Researcher: The target is small nuclear ribonucleoprotein E from green plants, an Sm protein of the spliceosome. Its sequence is: MATRVQKIMTQPINLIFRFLQSKQRILVWLYEQPDSRIEGRIIGFDEYMNLVLDDAEEVSVKRKTRKPLGRILLKGDNITLMQTVKQQ

The starting binder is a nanobody, with both chains numbered sequentially rather than by an antibody scheme: QVQLQESGGGLVQAGGSLRLSCAVSGSVSGIIQVDWYRQAPGKQRELVASLFGRSSTNYADSVKGRFTITRDNAKNTVYLQMNSLKPEDTAVYYCHALKISPGDPRRVNDYWGQGTQVTVSS

Here is the predicted structure of the unmutated complex.
Amino acid sequence: MATRVQKIMTQPINLIFRFLQSKQRILVWLYEQPDSRIEGRIIGFDEYMNLVLDDAEEVSVKRKTRKPLGRILLKGDNITLMQTVKQQ
Amino acid sequence: QVQLQESGGGLVQAGGSLRLSCAVSGSVSGIIQVDWYRQAPGKQRELVASLFGRSSTNYADSVKGRFTITRDNAKNTVYLQMNSLKPEDTAVYYCHALKISPGDPRRVNDYWGQGTQVTVSS
């Protein structure tokens, strides 16, 4: 098991599907890119944790900037961590 | 370009069954997800079932155990088997697909069918 990339948190598929239904925004931390996050609403996912995000933004933590990305596919092998975004 | 055509809707008595079909045509390479949505009169469109990747499926709580989404890759068709139908299932049912953009593998486009009416009478 020496090289297994840490999967994102152990969330059941049902829970991710509920985020899709509720249009909950999530913040995604990227593998080996500590200064960059992707934020968006999940509108699709697969068994490999590839995500389709809508209204996505690239967030630079260091520069404190946001870049709109629109609707994107985020490959699961780039994901370190997912967390919900607090509502305003 | 992708075209989605639903069929199989109709009038059915409560407790009955229908099978909806969504025929997918056009440039189908790069489709990563096919869903069924429904919209009842005066309500917002809601997700009913999703088919992701090869065989990952998910369902709304209101239909879980009664509806089944399946795919026939040879026919490029996705089905929604609806059993134990209730009047509350009355709605227009829409097929929806997500496809990776050919020019940018990070971007995704969505496509909608025209819808098929399902009416469940008591």

Where does it sit?

Modeller: Across a helix and neighbouring strands. Its CDR2 lies by the target's Phe45 to Glu47, and its CDR3 runs along the target's Leu69 to Leu73. All structures and binding verdicts here are computed predictions, not measurements.

Researcher: Quick check on S56N in the binder: predicted gain, loss or wash?

Modeller: A wash. Ser56 in CDR2 hydrogen-bonds to the target's Glu47. Asn keeps that bond and adds some packing there, to no clear benefit. The starting design remains the current lead.

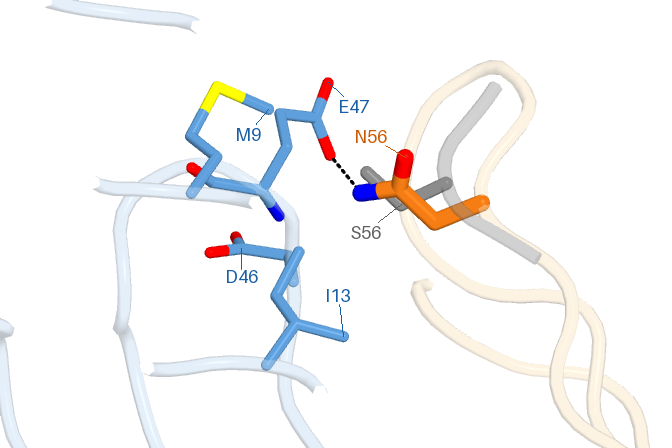
S56N near the target's Ile13, Asp46 and Glu47, with the old side chain gray, the new one orange and target residues blue. In every panel, a dashed line is a polar contact in that particular model; only those that persist from model to model count as bonds in the text.

Researcher: Claim: the S56D/R107F mutant binds better than the current lead. Agree?

Modeller: Disagree; it's predicted to bind worse, with no reliable pose. Asp56 would put negative charge beside the target's Asp46 and Glu47, while Phe replaces CDR3's Arg107, which hydrogen-bonds to the backbone of the target's Leu69. Either could be responsible.

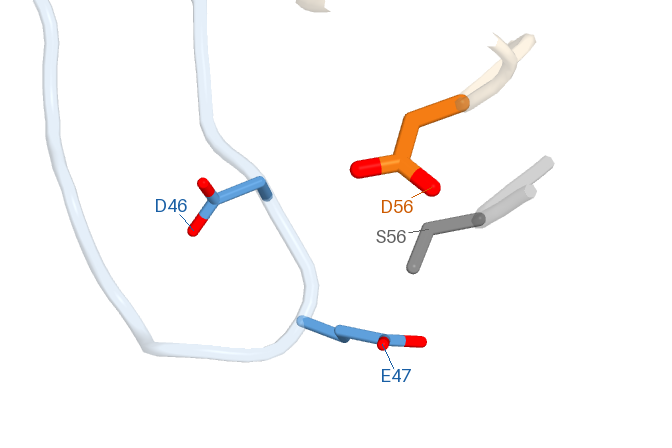
S56D beside the target's Asp46 and Glu47.

Researcher: Predict the effect of S56F/R106E on complex formation.

Modeller: It's predicted to be favoured, and this becomes the current lead. Phe56 trades a hydrogen bond for packing against the target's Ile13, Phe45, Asp46 and Glu47. Glu106 in CDR3 keeps the main-chain bond to the target's Leu73, and the binder's Arg45 backbone reaches the target's Lys23. The ring's broader contact is a plausible cause, though neither replacement is isolated.

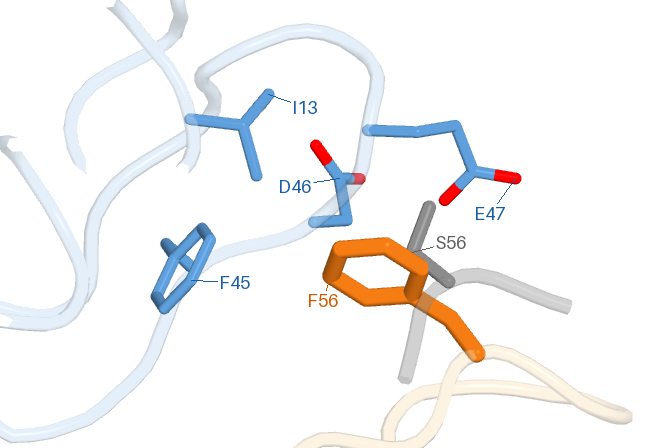
S56F with the target's Ile13, Phe45, Asp46 and Glu47.

Researcher: Assume I32V/F56N is introduced. Is binding predicted to drop?

Modeller: Yes, steeply, and the pose becomes uncertain. CDR1's Ile32 only grazes the target's Val52, whereas Asn56 gives up the aromatic packing. I suspect the lost ring, but can't clear Val32.

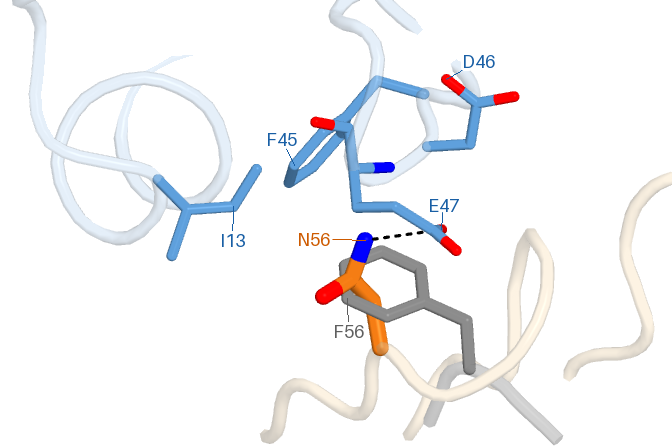
F56N with the target's Ile13, Phe45, Asp46 and Glu47.

Researcher: Should I expect I32L/V108K to leave binding intact, or change it?

Modeller: Expect a large change for the worse, without a dependable pose. CDR3's Val108 nestles against the target's Val52, Arg71, Ile72 and Leu73, pairing backbones with Arg71. Lys would bring positive charge to a largely nonpolar patch beside an arginine. Leu32 may contribute too.

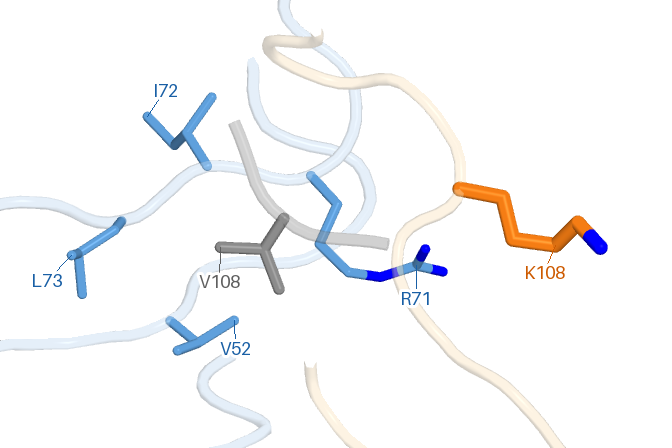
V108K overlaid on the earlier pose, with the target's Val52, Arg71, Ile72 and Leu73.

Researcher: Should F56M/N109Y go into affinity maturation?

Modeller: No; it's predicted to undermine binding badly, and no convincing pose emerges. Met56 is hydrophobic but lacks Phe's flat face, and Tyr adds bulk where CDR3's Asn109 just brushes the target's Arg71. Their effects can't be separated.

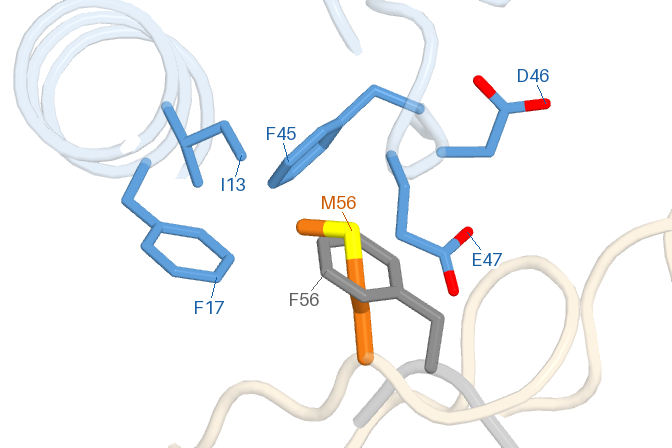
F56M with the target's Ile13, Phe17, Phe45, Asp46 and Glu47.

Researcher: E106I/V108R: gain, loss or wash?

Modeller: A large predicted loss, with the placement unresolved. The binder's residue 106 bonds through its backbone, which Ile could still do. Arg108, like Lys, probably suits the patch around the target's Val52 and Arg71 poorly, although both came with a second replacement.

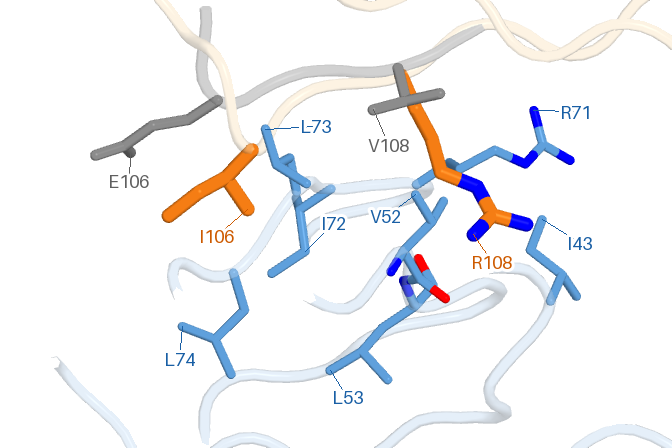
E106I/V108R overlaid on the earlier pose, near the target's Val52 and Arg71 to Leu74.

Researcher: Claim: D110Q improves on the current lead. Agree?

Modeller: Agree; it's predicted to bind better and becomes the current lead. CDR3's Asp110 forms a salt bridge with the target's Arg71. Gln loses that but still packs there, and the binder's Val108 gains a backbone hydrogen bond to Arg71. Perhaps a neutral neighbour lets the arginine settle better against the loop.

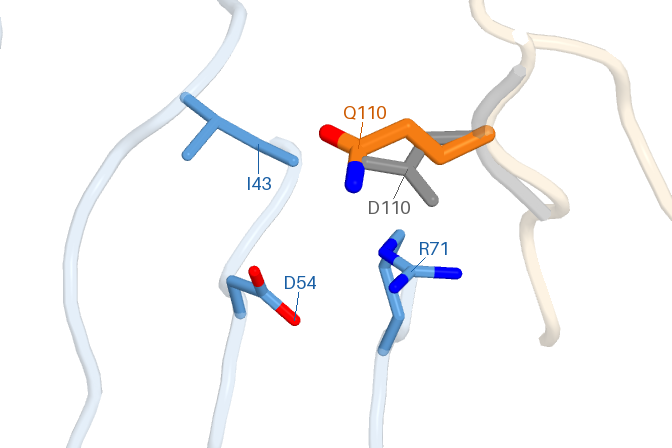
D110Q with the target's Ile43, Asp54 and Arg71.

Researcher: What does Q33V/L98N do to complex formation?

Modeller: It's predicted to be strongly disfavoured, with no trustworthy pose. Val can't make the hydrogen bond from CDR1's Gln33 to the backbone of the target's Ile43. Asn puts a polar group where CDR3's Leu98 covers the target's Ile43 and Val52. Either loss could matter.

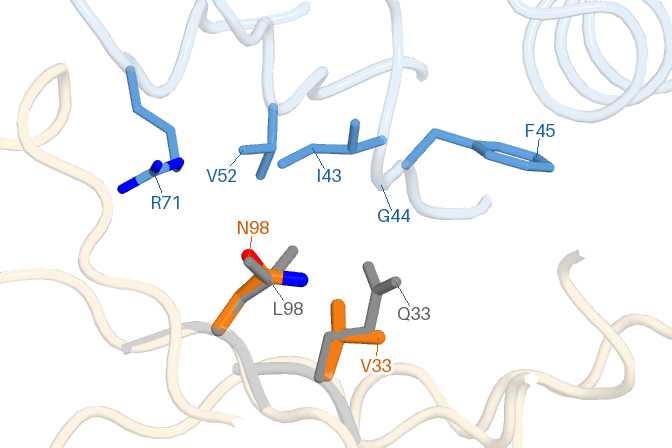
Q33V/L98N overlaid on the earlier pose, near the target's Ile43, Phe45 and Val52.

Researcher: With F52M/I100S, is binding predicted to drop?

Modeller: Yes, sharply, and the binder finds no settled position. CDR2's Phe52 rests on the target's Phe45 and Asp46, and CDR3's Ile100 on the target's Leu73. Met stays hydrophobic while Ser is small and polar, but this pair alone can't assign blame.

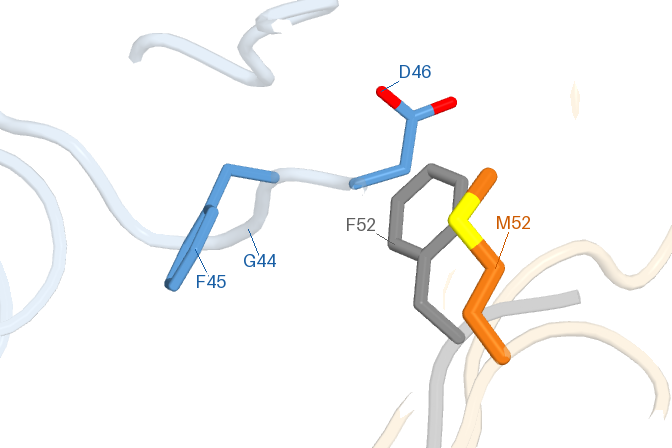
F52M overlaid on the earlier pose, with the target's Gly44, Phe45 and Asp46.

Researcher: Would F52M/P105D leave binding intact, or change it?

Modeller: Change it for the better, by prediction, making this the current lead. Met52 packs against the target's Leu20, Gly44 and Phe45. CDR3's Asp105 skims the target's Leu73, as Pro did, and now Lys75, whose charge may suit it.

The interface also shifts. The backbones of the binder's Arg54 and Ser55 bond to the target's Glu47, and the binder's Asn58 bonds to the target's Gln21. The framework's Arg45 and Leu47 lose their contacts with the target's Lys23, Phe17 and Leu20. Flexible Met may let CDR2 reseat, but the credit belongs to the pair.

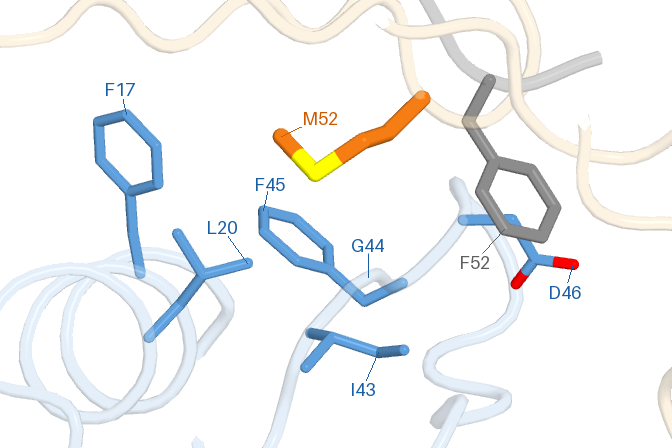
F52M with the target's Phe17, Leu20 and Ile43 to Asp46.

Researcher: Is I100S/R107Y worth taking into maturation?

Modeller: No; predicted binding falls heavily and the pose is unreliable. The mutant replaces both the side chain covering the target's Leu73 and the one bonding to the backbone of its Leu69, probably loosening CDR3 at two points.

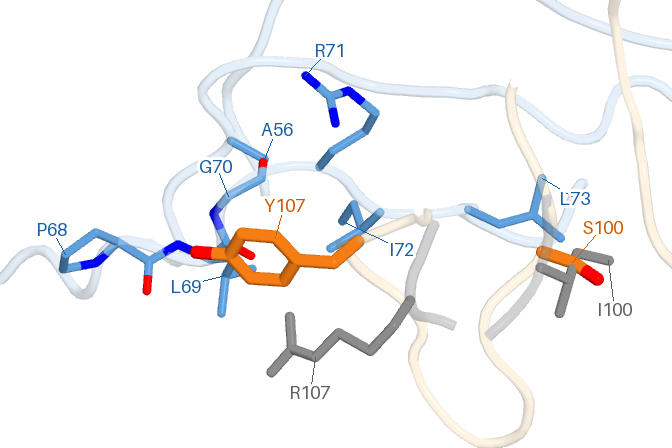
I100S/R107Y overlaid on the earlier pose, along the target's Pro68 to Leu73.

Researcher: Gain, loss or wash for I32V/R107Y?

Modeller: A heavy predicted loss, with no firm pose. The binder's Ile32 has only glancing contact with the target's Val52 and Leu73. That makes Tyr107, which lacks Arg's long, flexible hydrogen-bond donor, the likelier cause.

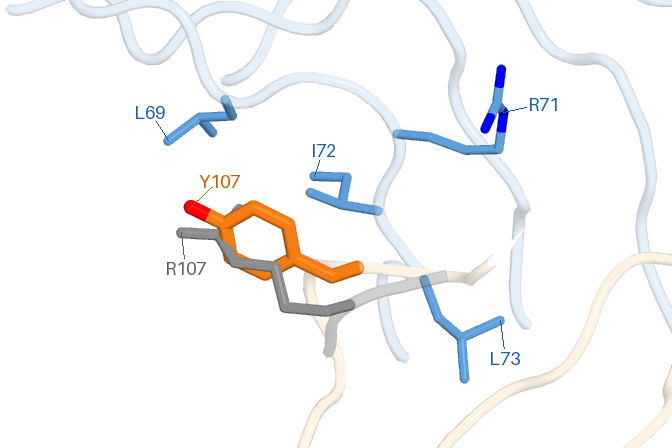
R107Y overlaid on the earlier pose, with the target's Leu69, Arg71, Ile72 and Leu73.

Researcher: Claim: I100S/D104R is the better binder. Agree?

Modeller: Disagree; it's predicted to bind worse. Ser100 hardly reaches the target's Leu73, and CDR3's residue 104 makes no lasting contact as Asp or Arg. The binder's Ile32 and Leu98 pick up packing on the target's Val52 and Arg71 respectively, while its Gln110 stops packing on Arg71.

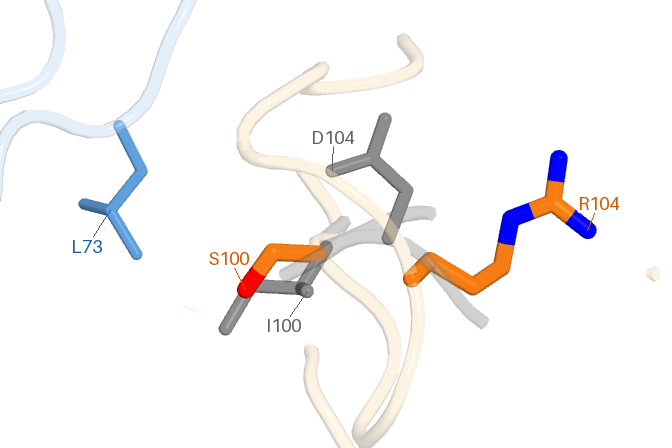
I100S/D104R with the target's Leu73.

Researcher: Predict complex formation for I100S alone.

Modeller: It's predicted to be disfavoured. Again the target's Leu73 loses its cover, with similar shifts nearby. The binder's Gln110 now hydrogen-bonds to the target's Arg71, but its Ser55 loses the bond to the target's Glu47. So Ser100 is costly by itself, probably through lost hydrophobic contact.

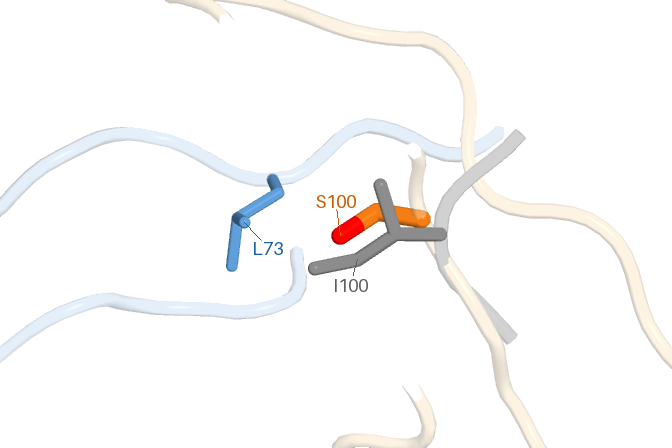
I100S with the target's Leu73.

Researcher: Assume D105P/R107Y. Is binding predicted to drop?

Modeller: Yes, a long way, leaving the pose in doubt. Pro105 removes the acid near the target's Lys75, but earlier leads accommodate Pro, so suspicion falls more on replacing Arg107.

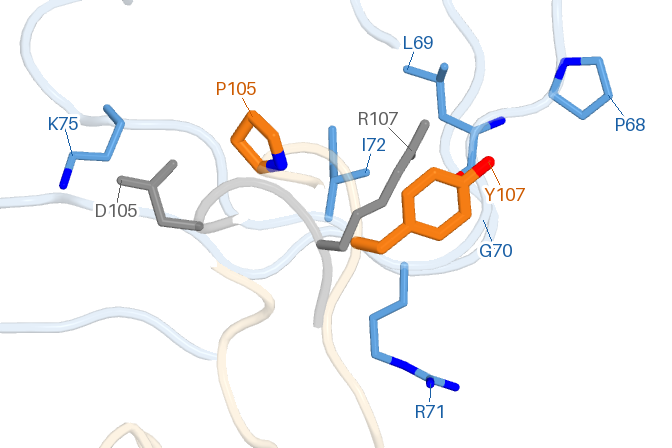
D105P/R107Y overlaid on the earlier pose, near the target's Pro68 to Ile72 and Lys75.

Researcher: Should I expect D104R/R107Y to preserve binding or change it?

Modeller: Expect it to be much worse. Tyr107 packs on the target's Ile72 but loses the bond to its Leu69. The binder's framework contacts return, while CDR2 loses its backbone bonds to the target's Glu47 and its Met52 leaves the target's Leu20. Arg104 still makes no stable contact, so Tyr107 is the probable cause.

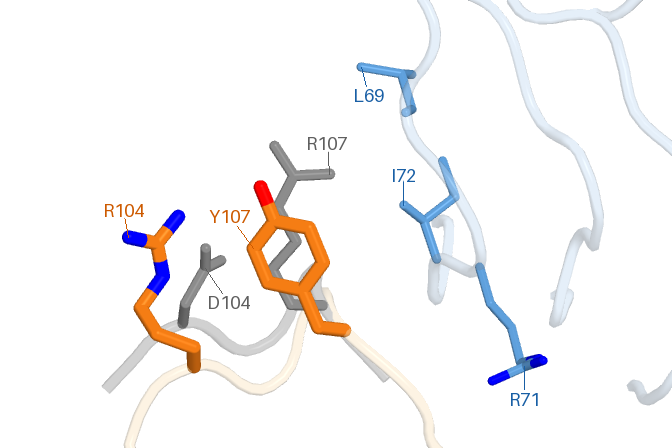
D104R/R107Y with the target's Leu69, Arg71 and Ile72.

Researcher: Should P102A go into maturation?

Modeller: It's optional; predicted binding is about the same. Neither Pro nor Ala at this CDR3 position keeps in contact with the target. The current lead stays.

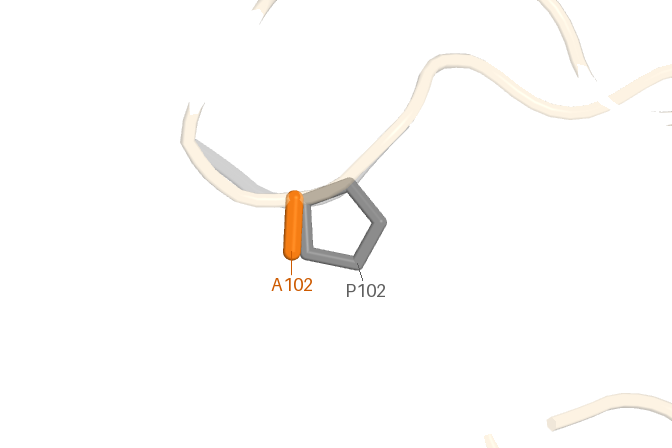
P102A, with no target residue close enough to draw.

Researcher: Quick check on L98E/D105N: gain, loss or wash?

Modeller: A large predicted loss, with no credible pose. Glu98 would press a charge against the target's Ile43, and Asn105 removes one near its Lys75. I suspect Glu98 more, but it isn't isolated.

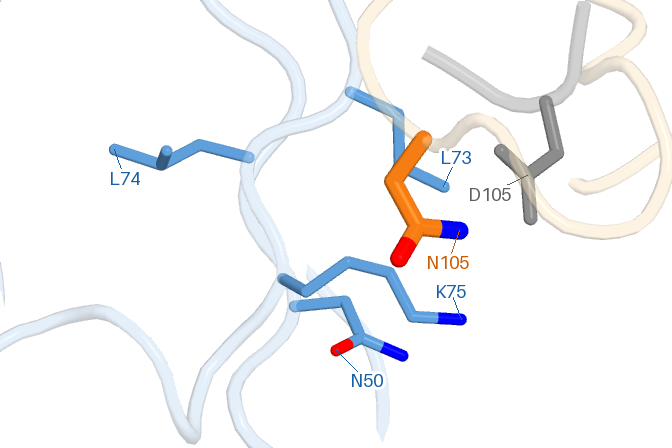
D105N overlaid on the earlier pose, with the target's Asn50, Leu73, Leu74 and Lys75.

Researcher: Which design is best overall, and what does this target want?

Modeller: The one carrying F52M/S56F/P105D/R106E/D110Q. It has a confidently modelled interface and is predicted to bind far better than the start: QVQLQESGGGLVQAGGSLRLSCAVSGSVSGIIQVDWYRQAPGKQRELVASLMGRSFTNYADSVKGRFTITRDNAKNTVYLQMNSLKPEDTAVYYCHALKISPGDDERVNQYWGQGTQVTVSS

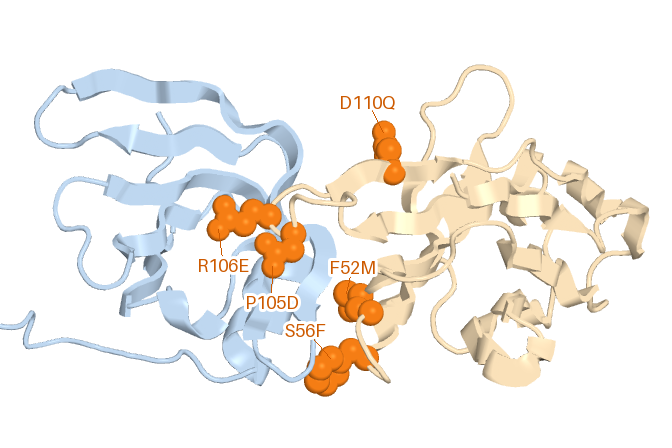
The final complex, with the target pale blue, the binder pale orange and side chains that differ from the start as orange spheres.

Modeller: The predictions favour two areas of grip. Around the target's Ile13, Leu20 and Phe45, they favour an aromatic ring at binder position 56 and, alongside Asp105, Met at 52. The binder's Arg54, Ser55 and Asn58 add hydrogen bonds, and its Gln33 bonds to the target's Ile43 backbone.

Along the target's Ile43, Val52 and Leu69 to Leu73, they favour the binder's hydrophobic Leu98, Ile100 and Val108, backbone pairing at 106 and 108, Arg at 107, and neutral Gln over Asp at 110. Binder position 102 tolerates Ala.

They argue against Ser at binder position 100. On evidence from paired replacements only, they also disfavour aromatics at 107, positive charge at 108, polar residues at 98 and giving up Phe56.